User: What is the target, and where is its binding site? Here are the sequences.

Target: MTQKKEFLCIMPDKPNVLGLRKQVKGAHYEGITPLIATGKLVDGGAILETHPIENGEVQIKGSMVVYTAENEEEVRGIIEKDIYATSGVWDLDKMQIWPYVPAVREPVS

Starting binder: GPFKILFDLIPILYNATRSPEVRRRLIDFRRELARVEALGGEAAQRELVPFRQSFEPILDHFPL

Predicted starting complex, target first:
């Protein structure tokens, strides 16, 4: 079986966007659902300032997402269409895209 | 369509949490989504608006 190429992506948030992020989060989840269902998004989460204490507020600094794609250009296209990109949550000038091979998660085939 | 997207999303969220309370709420949302879809046509589209409004707070339990 041929392993799909994975790309680890870090999208820092712009300043002061926590409210905007909350406002568009529903649309974000609806937008990524077909990517998850087709194996084009295989890992994801929020990057935090600190881990919160019990019932503490969460301070989000950005997102980490692992996509599958043929190349970096395809990944940039997926990222740029995400509502977090188009609404101004993510600071795309600071994003990082790294070719990636998982060690403890099984690769997507 | 918007119903397919939501029907696909609910099990993704269900599998992403270990909270029995959140899982129970997701089961209830799946049942309600099926009821809304069964209305058909314009009624289903009208009822999808309040469905999304009631559903979106569950995303507070998911970090992405």
């Amino acid at each position: 079986m041929t392993q799909k190429k994975e790309f680890l992506c870090i999208m820092p948030d712009k300043p002061n966007v926590l409210g905007l992020r909350k406002q568009v989060k529903g649309a974000h989840y609806e937008g990524i659902t077909p990517l998850i269902a087709t194996g084009k998004l295989v890992d994801g989460g929020a990057i935090l300032e600190t881990h919160p204490i019990e019932n503490g507020e969460v301070q989000i600094k950005g997102s980490m997402v692992v996509y599958t794609a043929e190349n970096e250009e395809e990944v940039r296209g997926i990222i740029e269409k995400d509502i977090y990109a188009t609404s101004g949550v993510w600071d795309l000038d600071k994003m990082q895209i790294w070719p990636y091979v998982p060690a403890v998660r099984e690769p997507v085939s | 369509g918007p119903f397919k997207i939501l029907f696909d999303l609910i099990p993704i969220l269900y599998n992403a949490t270990r909270s029995p309370e959140v899982r129970r709420r997701l089961i209830d949302f799946r049942r309600e989504l099926a009821r809304v879809e069964a209305l058909g046509g314009e009624a289903a589209q009208r009822e999808l608006v309040p469905f999304r409004q009631s559903f979106e707070p569950i995303l507070d339990h998911f970090p992405l």

Reply: The target is a YCII-related domain-containing protein from Aspergillus, possibly just one domain of it. Its site includes a helical stretch with Lys25, Gly26, Tyr29, Glu30, Thr33 and Ile36, plus Tyr84 and strand residues such as Gly44, Gly45 and Val65. The binder is a 64-residue minibinder with three helices and a short C-terminal tail. Every structure and outcome here is computed, not measured.

User: What happens with I5N, R30Y and H61K in the binder?

Reply: The variant ranks worse than the starting sequence. Ile5, in the first helix, lies against the target's Glu30 and Thr33. Asn5 stays there and adds a hydrogen bond to the Glu30 backbone, but the binder's Leu6, Glu56 and Leu64 each lose a contact. Binder positions 30 and 61 make no lasting contact before or after, so the polar residue at 5 is the likeliest cause, though it is not isolated.

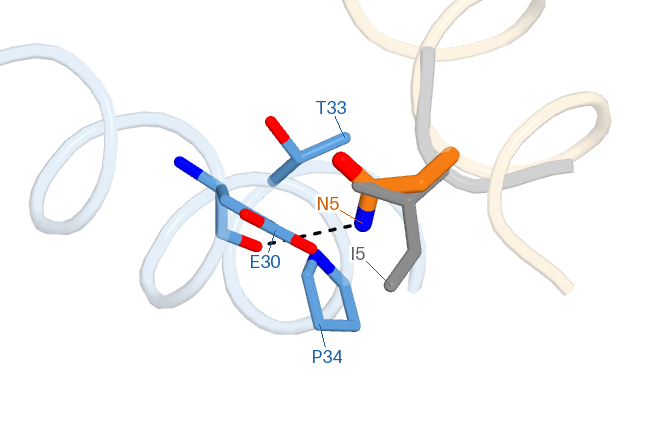
I5N beside the target's Glu30, Thr33 and Pro34, with the old side chain gray, the new one orange and target residues blue. Dashes in these pictures mark polar contacts in a single prediction; the text counts only contacts that most of the models share.

User: What about E56L, in the third helix?

Reply: Predicted binding is about the same. Glu56 rests against the target's Gly26, while Leu56 only grazes Gly26 and Glu30. Neither side chain seems to contribute much, and the starting sequence remains the parent sequence.

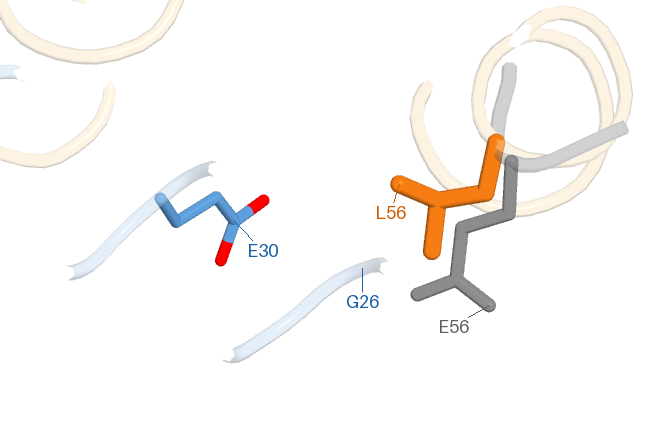
E56L with the target's Gly26 and Glu30.

User: And I5R, D8G and L13F together?

Reply: They are predicted to impair binding severely, and no reliable complex emerges. In the parent sequence, Ile5 meets the target's Glu30 and Thr33, Asp8 skims Thr33, and Leu13 touches Tyr29. A new charge, a helix-weakening glycine and a bulkier ring could each disturb this face of the first helix.

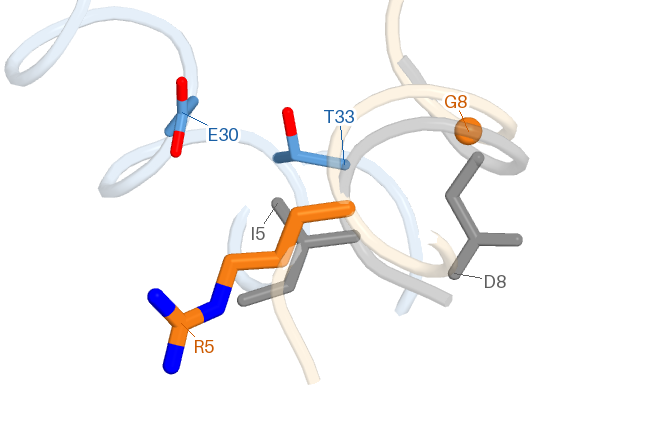
I5R and D8G near the target's Glu30 and Thr33.

User: How does L59V fare?

Reply: Predicted affinity falls. Leu59, in the third helix, lies against the target's Lys25 and Tyr29 and hydrogen-bonds to Lys25 through backbone. Val59 keeps all this and adds Gly26. Elsewhere, the binder's Ile12 and Phe62 gain contacts while Ile5 loses the target's Thr33. The contacts offer no clear explanation, though valine is generally less suited to helices than leucine.

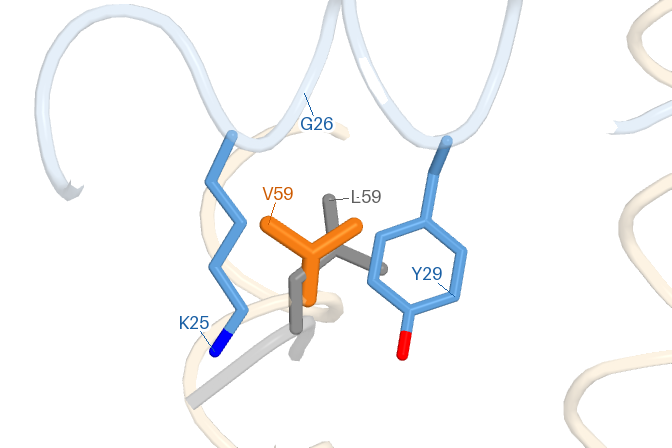
L59V with the target's Lys25, Gly26 and Tyr29.

User: What do L6V, R52Y and L64M do?

Reply: Predicted binding is much weaker. Val6 loses Leu6's contact with the target's Glu30, and Tyr52, in the third helix, offers Glu30 a hydrogen bond where Arg52 forms a salt bridge. In the tail, Met64 keeps Leu64's contacts with the target's Tyr29, Gly44 and Gly45 and adds Ile32 and Val65, but loses the backbone hydrogen bonds to Tyr29 and Tyr84. The binder's Leu9 also leaves Thr33. Any of these losses could matter.

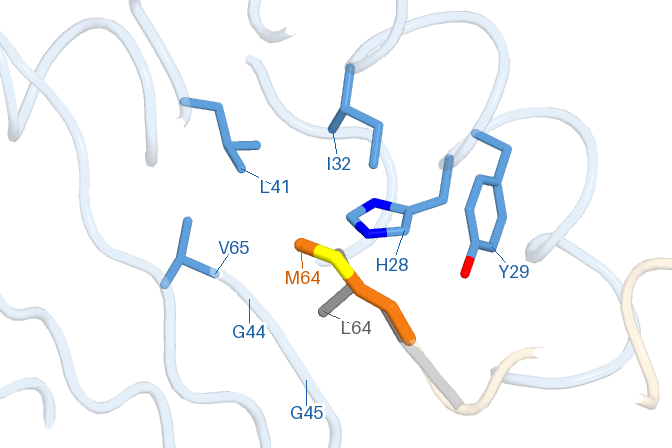
L64M among target residues including Tyr29, Ile32, Gly44, Gly45 and Val65.

User: What about I5Q by itself?

Reply: It ranks far worse, with no dependable placement of the binder. Ile5 supplies a nonpolar surface against the target's Thr33 and Glu30, which polar glutamine probably cannot replace. That reading also fits the variants containing Asn5 and Arg5.

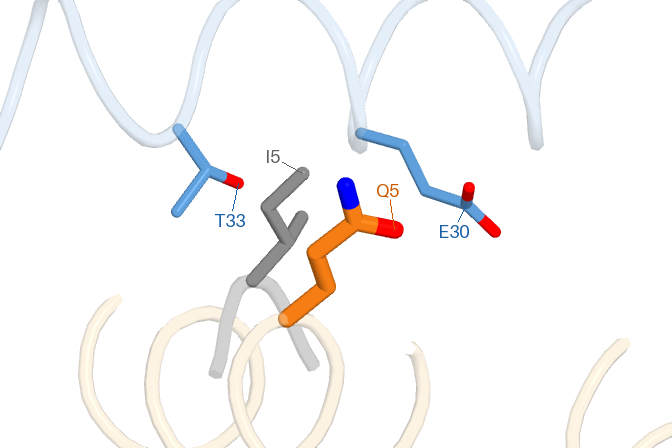
I5Q next to the target's Glu30 and Thr33.

User: And R52S?

Reply: Predicted affinity falls sharply. Short, neutral Ser52 makes no lasting contact, so the salt bridge to the target's Glu30 disappears, as does the contact between the binder's Leu6 and Glu30. The charge pair appears to anchor this part of the interface.

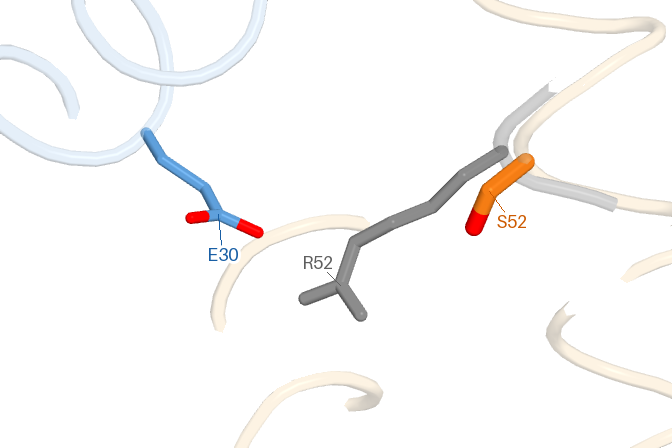
R52S and the target's Glu30.

User: What comes of R31D, Q45M and L64F?

Reply: The combination is predicted to improve binding and becomes the parent sequence. Binder positions 31 and 45, in the second and third helices, have no stable target contact either way. Phe64 retains Leu64's side-chain contacts and extends to the target's His28, Ile32, Ser63 and Val65. The backbone hydrogen bond to Tyr84 survives, while the one to Tyr29 goes. The binder's Pro63 gains Ala46, and its Leu9 loses Thr33. The ring plausibly fills space left by the target's two tiny glycines, 44 and 45, but the mutations cannot be credited separately.

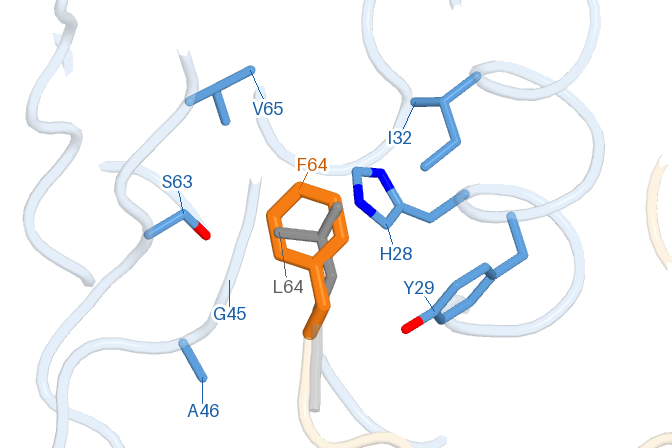
L64F among the target's His28, Tyr29, Ile32, Gly45, Ala46, Ser63 and Val65.

User: How does L59S compare with that parent sequence?

Reply: It ranks worse. Ser59 holds on to the target's Lys25, backbone hydrogen bond included, but gives up Leu59's contact with Tyr29. The binder's Phe55 and Phe62 pick up Gly26 and Tyr29 respectively, evidently without compensating. Since valine also falls short, leucine's shape may count along with its nonpolar character.

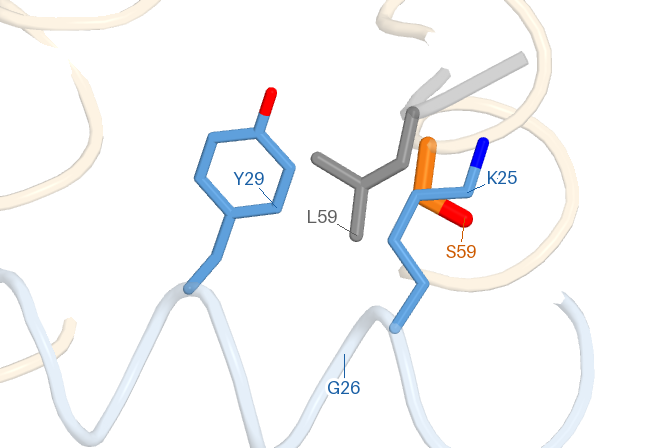
L59S with the target's Lys25, Gly26 and Tyr29.

User: What about I5F, L6Q and L9N?

Reply: These are predicted to impair binding greatly, leaving the binder's position uncertain. Ile5, Leu6 and Leu9 form a nonpolar patch against the target's Tyr29, Glu30 and Thr33. Enlarging one and making two polar probably spoils the fit, although their individual shares are unknown.

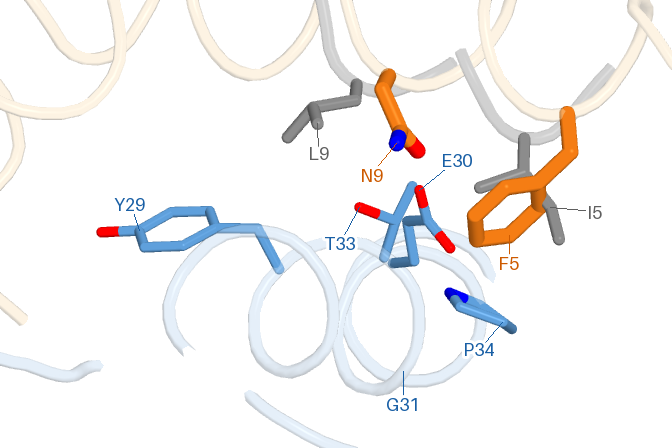
I5F and L9N near target residues including Tyr29, Glu30 and Thr33.

User: And E56Y?

Reply: Predicted binding is stronger, and this variant takes over as the parent sequence. Glu56 only brushes the target's Gly26 at this stage, whereas Tyr56 lies against Gly26 and Glu30 and hydrogen-bonds to Glu30. Glycine leaves room for a flat ring, and tyrosine can donate a hydrogen bond. Leucine removed the same negative charge without benefit, so the new interactions likely explain the gain.

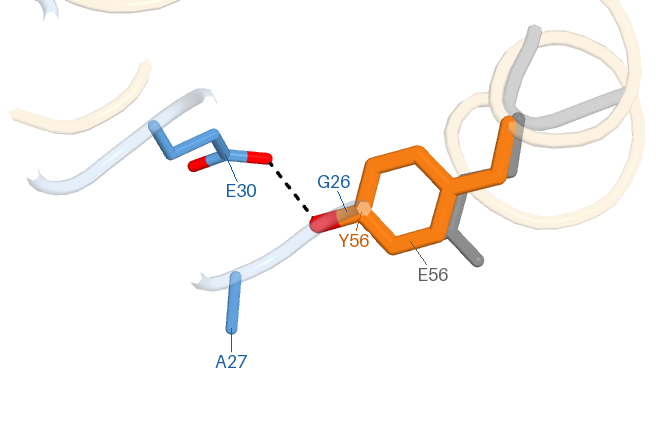
E56Y over the target's Gly26, Ala27 and Glu30.

User: What does F62M do in the tail?

Reply: It lowers predicted affinity. Met62 preserves Phe62's backbone hydrogen bond to the target's Lys25 and even adds a contact with Tyr29, so the contacts do not account for the decline. Perhaps the stiffer ring helps shape the tail.

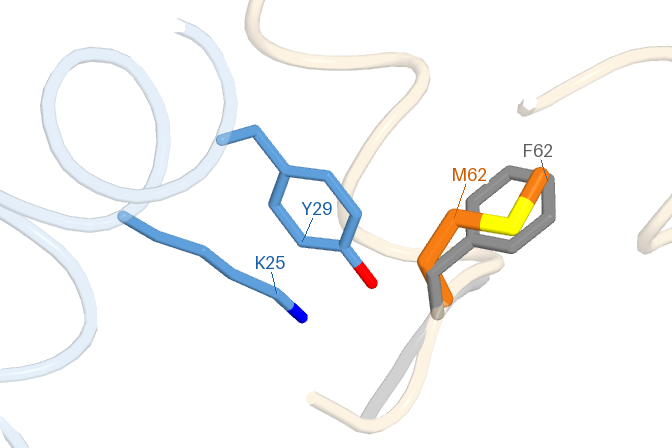
F62M beside the target's Lys25 and Tyr29.

User: What about E32D, in the binder's second helix?

Reply: The ranking is essentially unchanged, and the mutation is not kept. Neither residue engages the target, and the negative charge is conserved.

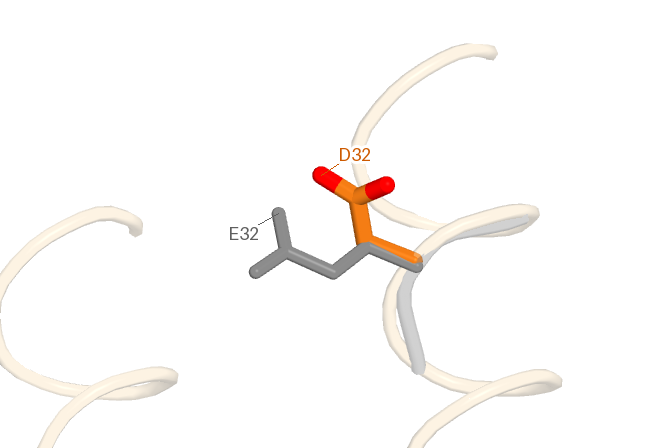
E32D, with no target residue near enough to draw.

User: How do L9E, P63A and F64Y fare?

Reply: The variant ranks far worse and yields no trustworthy complex. In the parent sequence, Leu9 contacts the target's Tyr29 and Thr33, Pro63 lightly touches residues such as Lys25 and Ala46, and Phe64 nestles among Ile32, Gly44, Val65 and their neighbors. Burying a charge, loosening the tail or crowding in a hydroxyl could each be responsible.

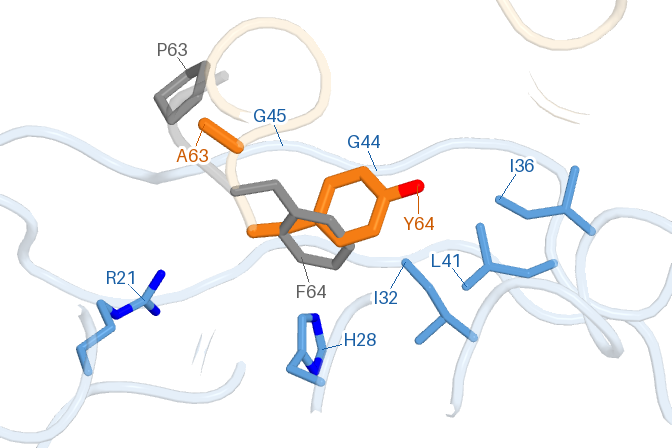
F64Y and P63A near target residues including Arg21, His28, Ile32, Gly44 and Gly45.

User: And L9M alone?

Reply: Predicted binding is weaker. Met9 keeps Leu9's contacts with the target's Tyr29 and Thr33 and adds Glu30, so no lost contact explains it. Flexible methionine may simply fit less snugly than branched leucine.

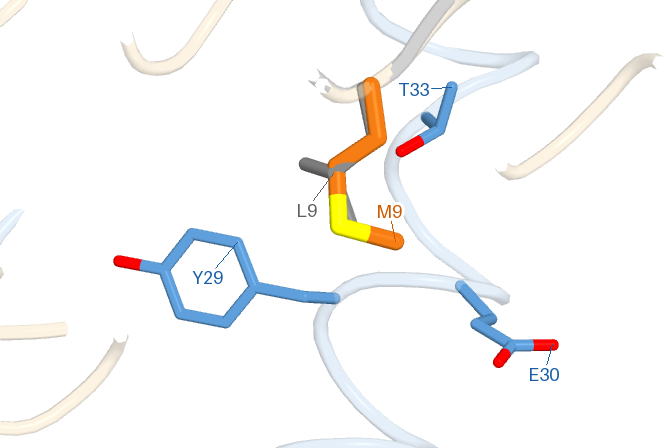
L9M with the target's Tyr29, Glu30 and Thr33.

User: What happens with Y56N?

Reply: Predicted affinity drops steeply. Asn56 loses Tyr56's contacts with the target's Gly26 and Glu30, including the hydrogen bond, and Thr33 trades the binder's Ile5 for Ile12. Asparagine seems too short to reach. Its poor helix-forming tendency may add to the cost, since glutamate and leucine also make little contact here.

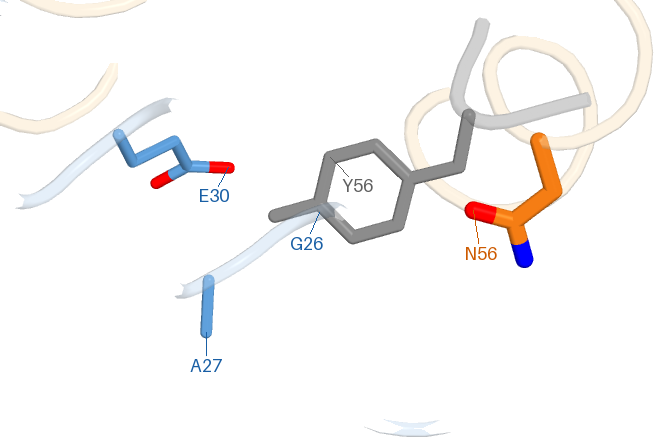
Y56N with the target's Gly26, Ala27 and Glu30.

User: What about L6M, L59F and P63D?

Reply: Together they are predicted to impair binding. Met6 only skims the target's Glu30, where Leu6 sits firmly. Phe59 keeps Leu59's interactions and adds Gly26, while Asp63 exchanges proline's scattered light contacts for one with the target's Val58. The binder's Ile12 and Phe62 gain contacts too. A looser fit at 6 or a floppier tail might outweigh these additions, but the cause is unresolved.

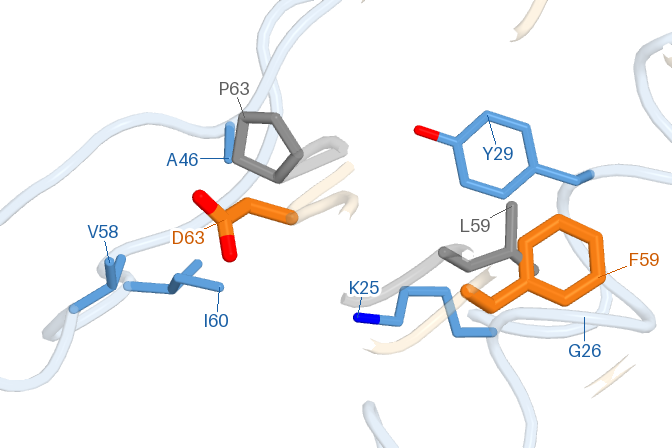
L59F and P63D near target residues including Lys25, Gly26, Tyr29 and Val58.

User: And L9I, L13V and R52G?

Reply: Predicted binding is far weaker, with no credible bound arrangement. Leu9 and Leu13 both touch the target's Tyr29, and their beta-branched replacements may fit it poorly. Gly52 cannot form the salt bridge to Glu30, which could be enough by itself, judging from R52S.

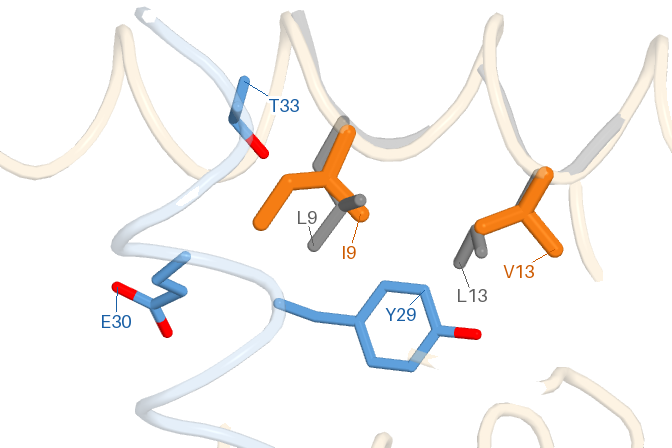
L9I and L13V, overlaid on the parent sequence's pose, with the target's Tyr29, Glu30 and Thr33.

User: How does R52H fare?

Reply: It ranks much worse. His52 hydrogen-bonds to the target's Glu30, but the salt bridge is gone, and the binder's Leu6 and Ile5 lose Glu30 and Thr33 respectively. Histidine is shorter than arginine and mostly neutral. Taken with the serine, tyrosine and glycine variants, this suggests that Glu30 needs a long, positive partner.

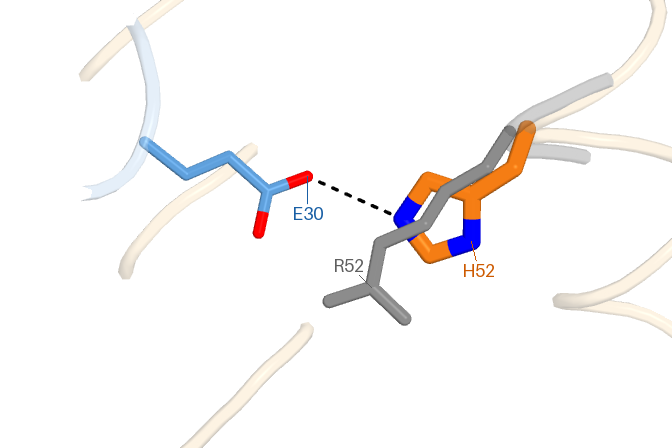
R52H facing the target's Glu30.

User: Which design ranks best overall?

Reply: The one carrying R31D, Q45M, E56Y and L64F. It ranks far better than the starting sequence, and its interface is predicted with confidence.

Final binder: GPFKILFDLIPILYNATRSPEVRRRLIDFRDELARVEALGGEAAMRELVPFRQSFYPILDHFPF

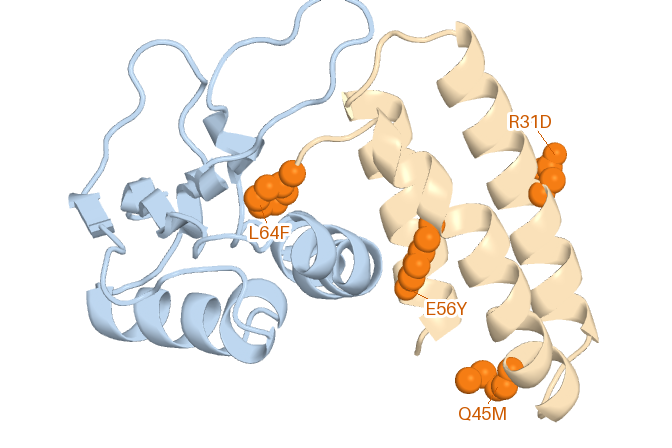
The whole final complex, with the target pale blue, the binder pale orange and side chains that differ from the start as orange spheres.

User: So what does this target want from a binder?

Reply: The predictions favor a nonpolar first-helix face, with Ile5, Leu6, Leu9, Ile12 and Leu13 along the target's Tyr29, Glu30, Thr33 and Ile36. Single mutations support isoleucine at 5 and leucine at 9 most directly. In the third helix, they favor Arg52 forming a salt bridge with the target's Glu30, Tyr56 covering Gly26 while hydrogen-bonding to Glu30, and Leu59 against Lys25 and Tyr29. In the tail, they prefer phenylalanine to methionine at 62, and they support Phe64 beside the target's Gly44 and Gly45, although that mutation is never assessed alone.

They argue against polar residues on the first helix's contact face, losing the charge at 52, and small side chains at 56 or 59. Nor do they reward extra contacts as such: Val59, Met9 and Met62 each touch more of the target, yet each weakens predicted binding.